User: The target is dTTP/UTP pyrophosphatase from Bacteroidota.

Target sequence: MIEMYRQDFDSIEIILASNSPRRKQFFKEAGIPFTVKTFEVDEIFDPKLKGAAISNYLVKLKAAPFQDRIQHNQIVVTADTIVWGDEQYLGKPKTKADAKQMLRLLSGKEHQVITSVAFTQKDQQQLIHETSSVTFKKLSDQEIEFYVNEFEPMDKAGAYGIQEWIGTIGIERIEGSYTNIVGLPMAQVLQCLVNLTSN

Starting minibinder sequence: SWWEFLVIYKGKDYSVFMTEEQYEELKKLVKKHYKKYEKGKYSAKAFAKDFKELLPEYKEDPEYDDDVIDEFFKVLIGVFKPELRQ

Predicted starting complex, target first:
């Protein structure tokens, strides 16, 4: 167990409000003591929202059920990751056909992966976001078909995981935080949690 | 929905899931055994017995032995540290 930050969090109980295996893994790897609790919310947003405004709204929406339940000395961490490509929101695909269409849209282009994180306490809330850029090579129809059928990326924004086969064969360039692309801007998340416990 | 608590023991992931009531009772249970821990009187077997009574879903699971449950205690001290200091 990594214990580098354990004493930094002696004053606060940290609740990760995400069921994402990738986000849970990041907190485990960083040695952050935490529990998991989520409430289901309808992730509906104003279709006029663009980019980070979408994920900023959604992390607040995910935090709202905790507002009247948060105890003194608790921090609730909510997160939302979107893919923003070709001026479009790309969430989790609903079908394999949808997944293939998202990948065709991203093929041969740069897109953004945006993760927003809210740190909600009884009397205050902080919000951050991080934007990373990802550029795909031109993906063949055969490559897209194979990836969707074999990896079933239905739980991932933009229909892909950068740590999977498509990340090895298909990405030309990454700019920004790798962990942000996977699910959490961990350098910023750690810094925010440490800062919140120092007051 | 459920509360989830996670540990890694000998390279393997273990999770326990609990209701809101079980989560609140777990805080009390950890506090009880932490008082013994501070006095050098902590028993992993005693904690494991109480843990399995609180979370009977894990009582018959051979992978959740006393050593795994002891690891849960050590991590839960960190999770609930603000509560334990009061």

Model: However plausible they seem, the structures and binding effects that follow are all computed, not measured.

User: Can the binder's Lys81Arg mutant out-bind the starting design?

Model: No, it is predicted to tie. Position 81, in the binder's third helix, rests against the target's loop residue Asp10 as either lysine or arginine. Both are long and positively charged, which probably makes them interchangeable here. Binder Tyr23 loses its contact with target Thr35, at no evident cost. The starting design stays.

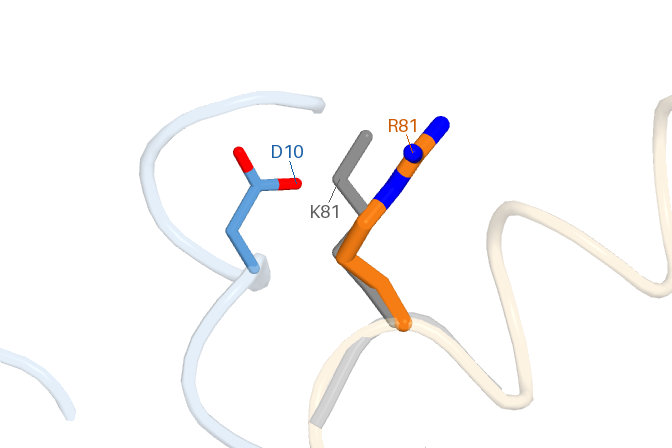
Lys81Arg beside target Asp10, with the old side chain in gray, the new one in orange and the target in blue. Each close-up shows one of several predicted models, with close polar atoms joined by dashes; the text goes by what most predictions agree on, which may be fewer bonds.

User: Is there any binding benefit from Pro82Tyr?

Model: None, it is a predicted liability. Pro82, in the binder's third helix, nestles against target Asp10, Ser11, Ile12 and Asn73. Tyrosine keeps Ser11 and Asn73, reaches His72 and makes a backbone hydrogen bond with Asp10, but loses Ile12. The compact proline ring seems to fit these target loops better than a large aromatic one, so it stays.

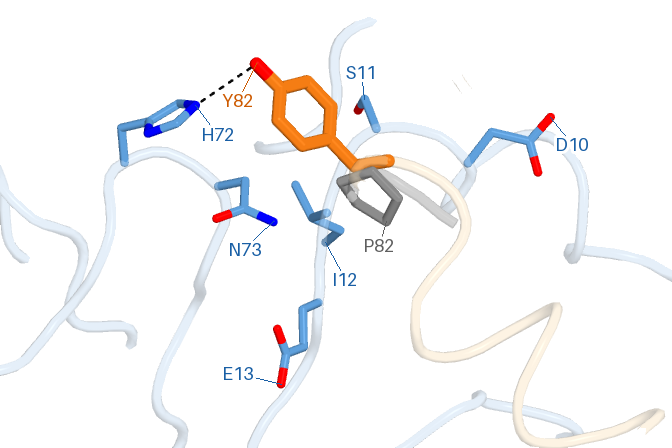
Pro82Tyr among target Asp10, Ser11, Ile12, His72 and Asn73.

User: Would a mutant with both Trp2Leu and Lys81Ala be preferred for engaging the target?

Model: Yes, it is predicted to bind better. Binder position 2, in a loop, only grazes target Val36 and Lys37 with either side chain, and Ala81 touches target Asp10 as lysine does. These contacts don't explain the gain, and neither replacement can be credited alone. Both are carried forward in the best design so far.

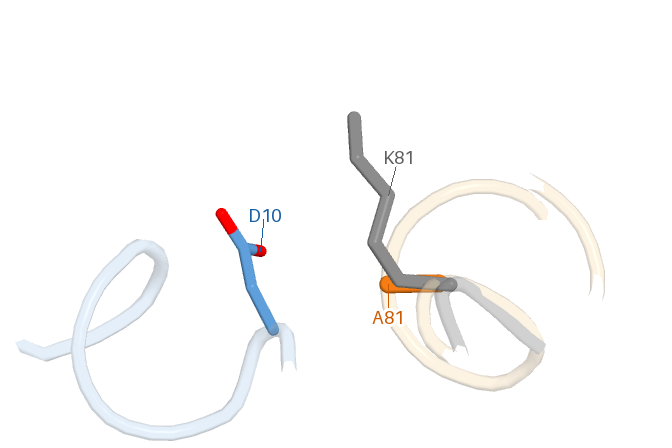
Lys81Ala next to target Asp10.

User: True or false: Val79Leu would cost the binder some of its binding.

Model: True, and the predicted loss is large. Val79, in the binder's third helix, lies against target Pro33, Phe34 and Thr35. Leucine keeps the first two but trades Thr35 for target Glu13. Both side chains are hydrophobic, so shape is the likely issue, with the short, branched valine fitting where the longer leucine sits poorly. Val79 is kept.

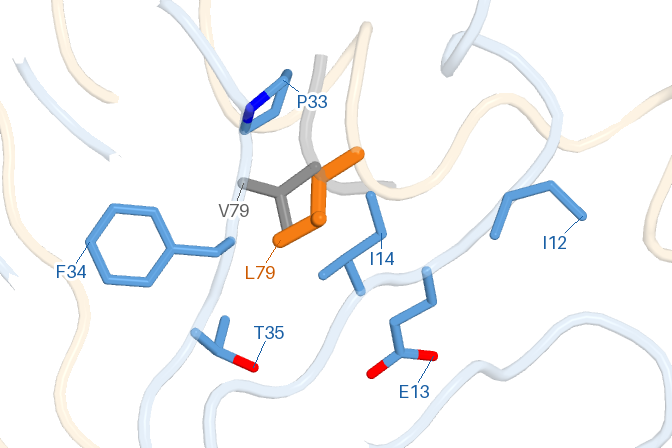
Val79Leu with target Glu13, Pro33, Phe34 and Thr35.

User: If Asp13Tyr were made, would you call the result a stronger or weaker binder?

Model: Neither, its computed binding is comparable to the best design so far. Asp13, on the binder's second strand, forms a salt bridge with target Lys28, whereas tyrosine only brushes Gln25 and Lys28 on that helix. Binder Pro82 also loses a contact with target Glu13. The salt bridge appears dispensable, but with nothing gained, Asp13 stays.

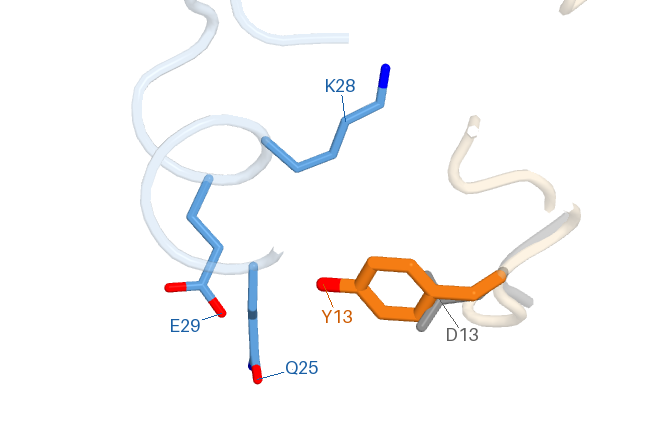
Asp13Tyr near target Gln25, Lys28 and Glu29.

User: Can the Phe80Pro mutant out-bind the best design so far?

Model: No, it is predicted to fall short. Phe80, in the binder's third helix, leans on target Glu13, while proline finds no lasting partner and the binder shifts position. Binder Tyr23 now lies against target Glu13, and binder Val30 and Lys31 meet target Phe9. However, binder Val79 leaves target Pro33 and Phe34, and binder Val75 leaves target Met1. Proline lacks a backbone amide hydrogen and may distort the helix here. Phe80 stays.

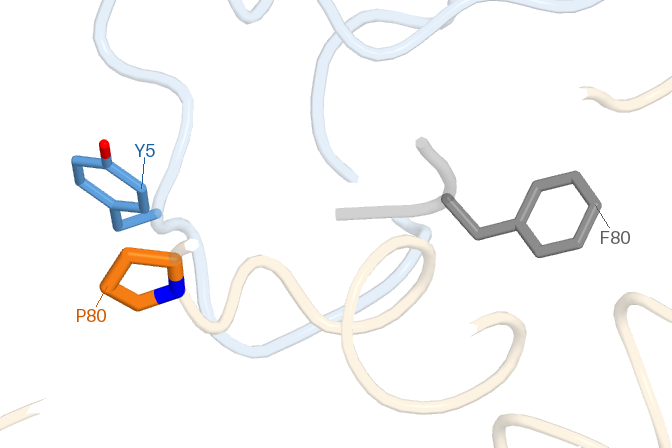
Phe80Pro with target Tyr5, the old binder overlaid on the new pose.

User: Does Tyr23Val bring any binding benefit?

Model: No benefit and no harm are predicted. Tyr23, in the binder's first helix, hydrogen bonds to Glu13 on a target strand. Valine is short, has no hydroxyl and makes no consistent contact with the target. That suggests the hydrogen bond adds little, perhaps because water can satisfy the glutamate equally well. The replacement is not adopted.

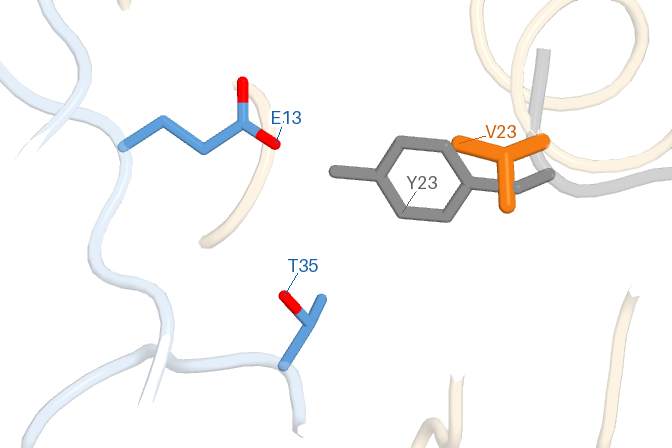
Tyr23Val with target Glu13 and Thr35.

User: Would Glu4Asn together with Pro82Tyr be preferred over the best design so far?

Model: No, the best design so far is expected to bind better, and it stays. On the binder's first strand, Asn4 keeps the backbone hydrogen bond to target Val36 and rests against that residue, but lacks Glu4's salt bridge to target Lys24. Binder Tyr82 hydrogen bonds with target Asp10 and His72 while giving up Ile12 and Glu13. Since Pro82Tyr is unfavorable alone, the share due to Glu4Asn is unclear.

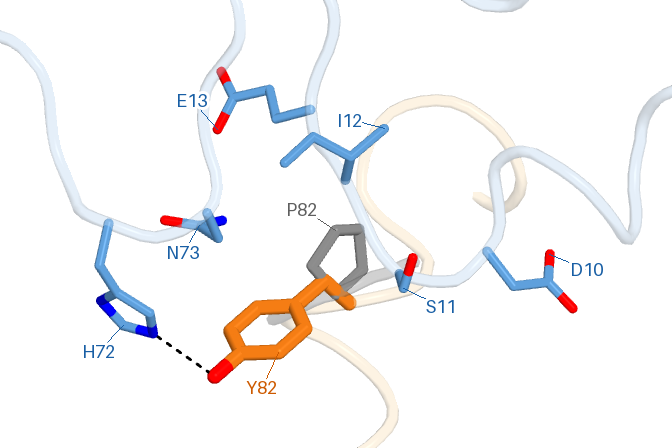
Pro82Tyr in the double mutant, with target Asp10, Ile12, Glu13 and His72.

User: True or false: Leu6Arg would weaken the binder's hold on the target.

Model: True, modelled binding drops sharply. Leu6, on the binder's first strand, tucks against target Lys24, Lys28 and Phe34, where the lysines' carbon chains and the aromatic ring can offer a nonpolar surface. Arginine retains only Lys24. It probably both sacrifices hydrophobic packing and brings positive charge to an already positive patch. Leu6 is kept.

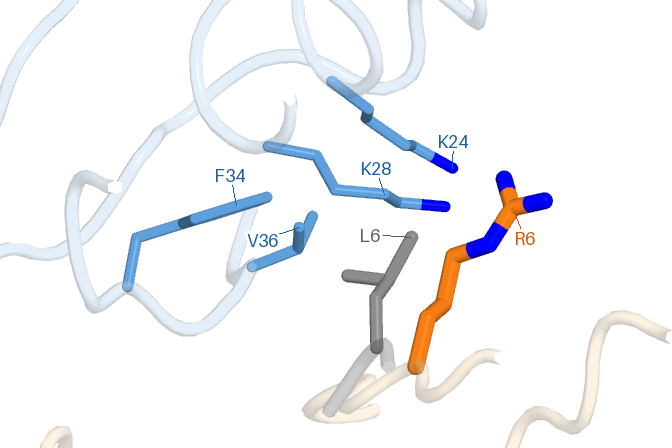
Leu6Arg among target Lys24, Lys28, Phe34 and Val36.

User: With Ala81Lys and Pro82Trp, is the result a stronger or weaker binder?

Model: Weaker, by prediction. Binder Lys81 still touches target Asp10 but sits near the like charge of target Arg6. Binder Trp82, much like tyrosine, gains target His72 and a backbone hydrogen bond to Asp10 while losing Ile12 and Glu13. Binder Val75 also parts from target Met1. Charge repulsion, ring bulk or both could be responsible, and neither replacement is kept.

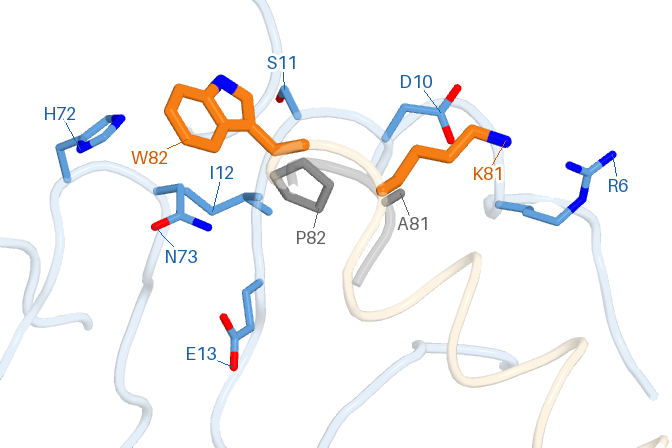
Ala81Lys and Pro82Trp with target Arg6, Asp10, Ile12 and His72.

User: Can the Glu20Asp mutant out-bind the best design so far?

Model: Yes, and by a wide predicted margin. Going into this comparison, Glu20 in the binder's first helix only skims target Lys37, whereas aspartate forms a salt bridge with it. The charge is unchanged, so the shorter, less flexible side chain probably holds its carboxylate in a better place. The gain comes despite lost contacts between binder Phe5 and target Thr35, and between binder Pro82 and target Glu13. Asp20 is carried forward.

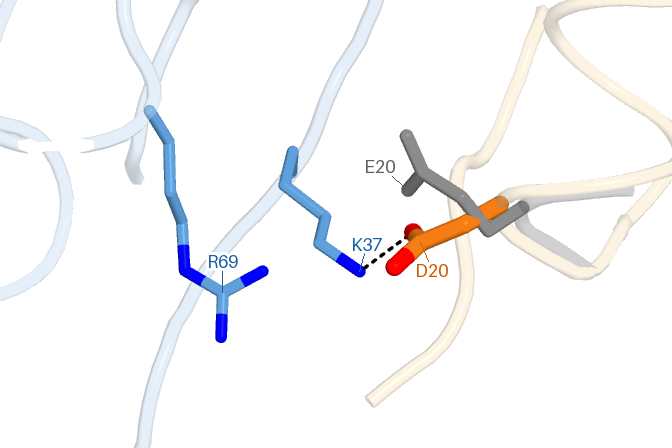
Glu20Asp with target Lys37 and Arg69.

User: Any binding benefit from Glu83Ser?

Model: The predictions show neither benefit nor harm. Glu83, in the binder's third helix, lies near target Glu13, another negative residue. Serine removes that pairing without making a stable contact of its own, and binder Lys74 gains a backbone hydrogen bond with target Arg6. Any repulsion seems too mild to matter, and Glu83 stays.

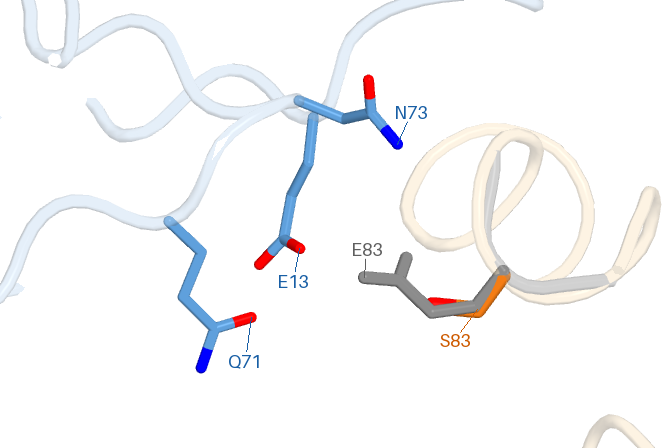
Glu83Ser near target Glu13, Gln71 and Asn73.

User: Would the Ile8Ser mutant be preferred for engaging the target?

Model: Yes, its modelled binding is better. Ile8, on the binder's first strand, presses against target Lys28, which serine touches only lightly in this comparison. Less contact doesn't itself explain the gain, though a small polar group may suit the lysine's charged tip better than a hydrophobic one. Ser8 joins the best design so far.

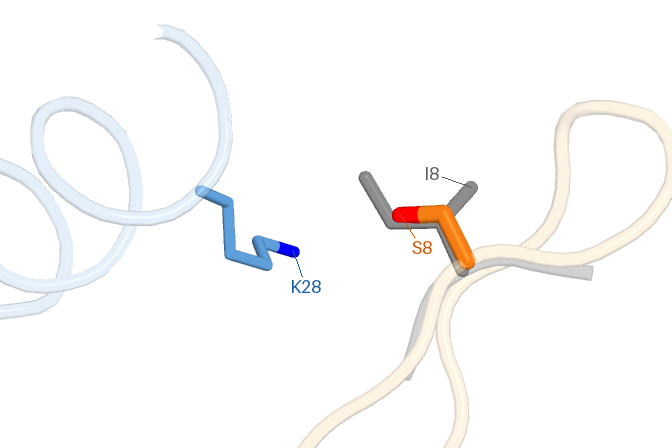
Ile8Ser beside target Lys28.

User: True or false: Glu4Val would cost the binder some of its binding.

Model: True, the computed loss is severe. Valine preserves the backbone hydrogen bond with target Val36 and adds packing there, but cannot form the salt bridge to target Lys24. Asparagine loses the same bridge in the earlier double mutant, so both results fit a need for negative charge at binder position 4. Glu4 stays.

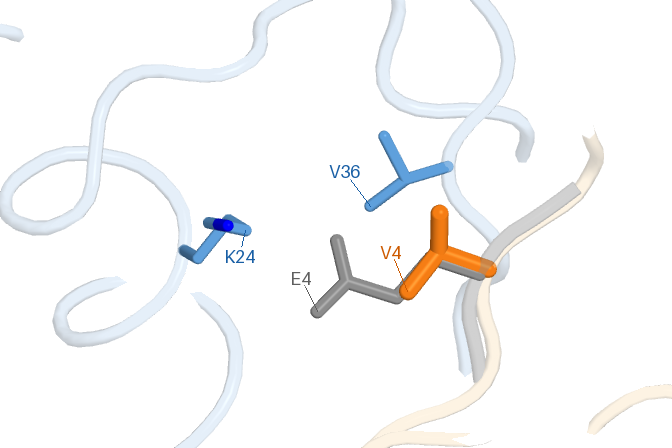
Glu4Val with target Lys24 and Val36.

User: If Phe5Val were made, would the binder be stronger or weaker?

Model: Stronger, according to the predictions. Phe5, on the binder's first strand, rests on target Thr35, which valine scarcely reaches. The contacts offer no clear reason for the gain. Valine favors strand conformations, so it might steady the segment bearing binder Glu4 and Leu6. Val5 is carried forward.

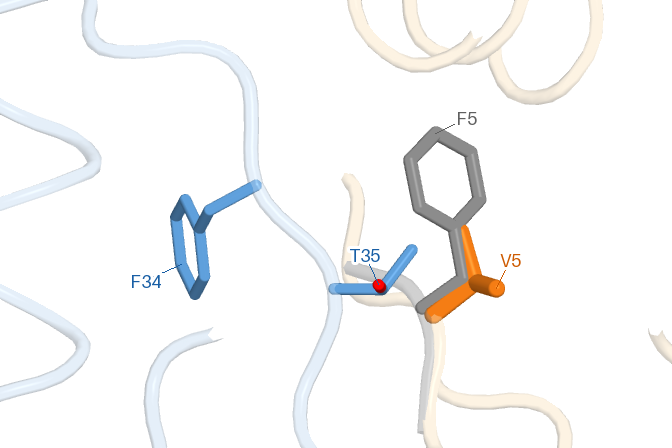
Phe5Val near target Phe34 and Thr35.

User: Can the Glu24Gln mutant out-bind the best design so far?

Model: No, the two are level in predicted binding. Glu24, in the binder's first helix, hydrogen bonds to the target's loop residue Gln71, while glutamine has no persistent contact. That bond apparently contributes little, and Glu24 remains.

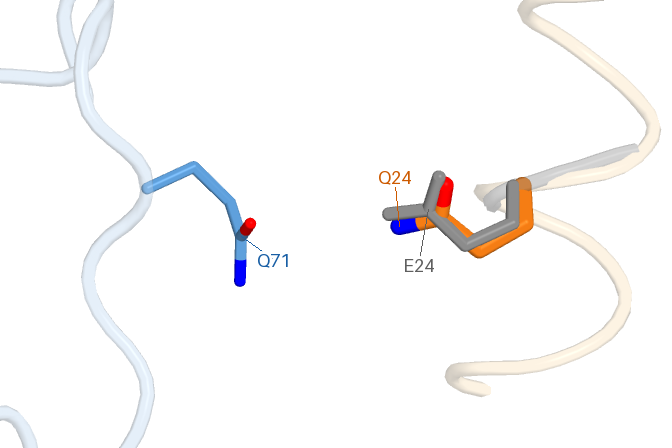
Glu24Gln beside target Gln71.

User: Which design is best overall?

Model: The one combining Trp2Leu, Phe5Val, Ile8Ser, Glu20Asp and Lys81Ala. It is predicted to bind far better than the starting design, with a confidently modelled interface.

Its sequence: SLWEVLVSYKGKDYSVFMTDEQYEELKKLVKKHYKKYEKGKYSAKAFAKDFKELLPEYKEDPEYDDDVIDEFFKVLIGVFAPELRQ

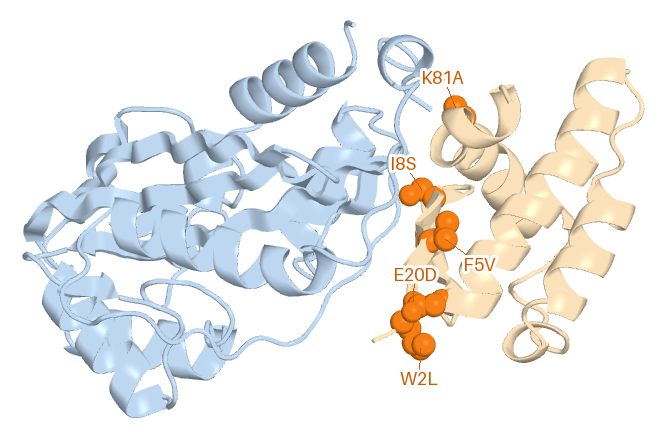
The whole final complex, with the target in pale blue, the binder in pale orange and side chains that differ from the start as orange spheres.

User: What does this target want from a binder?

Model: The predictions favor a first strand that pairs its backbone with target Val36, and well-placed acidic side chains: binder Glu4 for target Lys24, and the short Asp20 for target Lys37. They also favor closely fitting nonpolar residues: binder Leu6 against target Lys24 and Phe34, binder Val79 against target Pro33 through Thr35, and binder Pro82 against target Asp10 through Ile12 and Asn73.

Smaller side chains are favored at binder positions 5 and 8, with Ser8 hydrogen bonding to target Lys28 in the final model, and at 2 and 81 as a pair. The polar contacts of binder Asp13, Tyr23 and Glu24 can each be given up without a predicted cost.

In the binder, the predictions argue against removing the charge at 4, placing arginine at 6, lengthening 79 to leucine, putting proline at 80 or using a bulky aromatic ring at 82.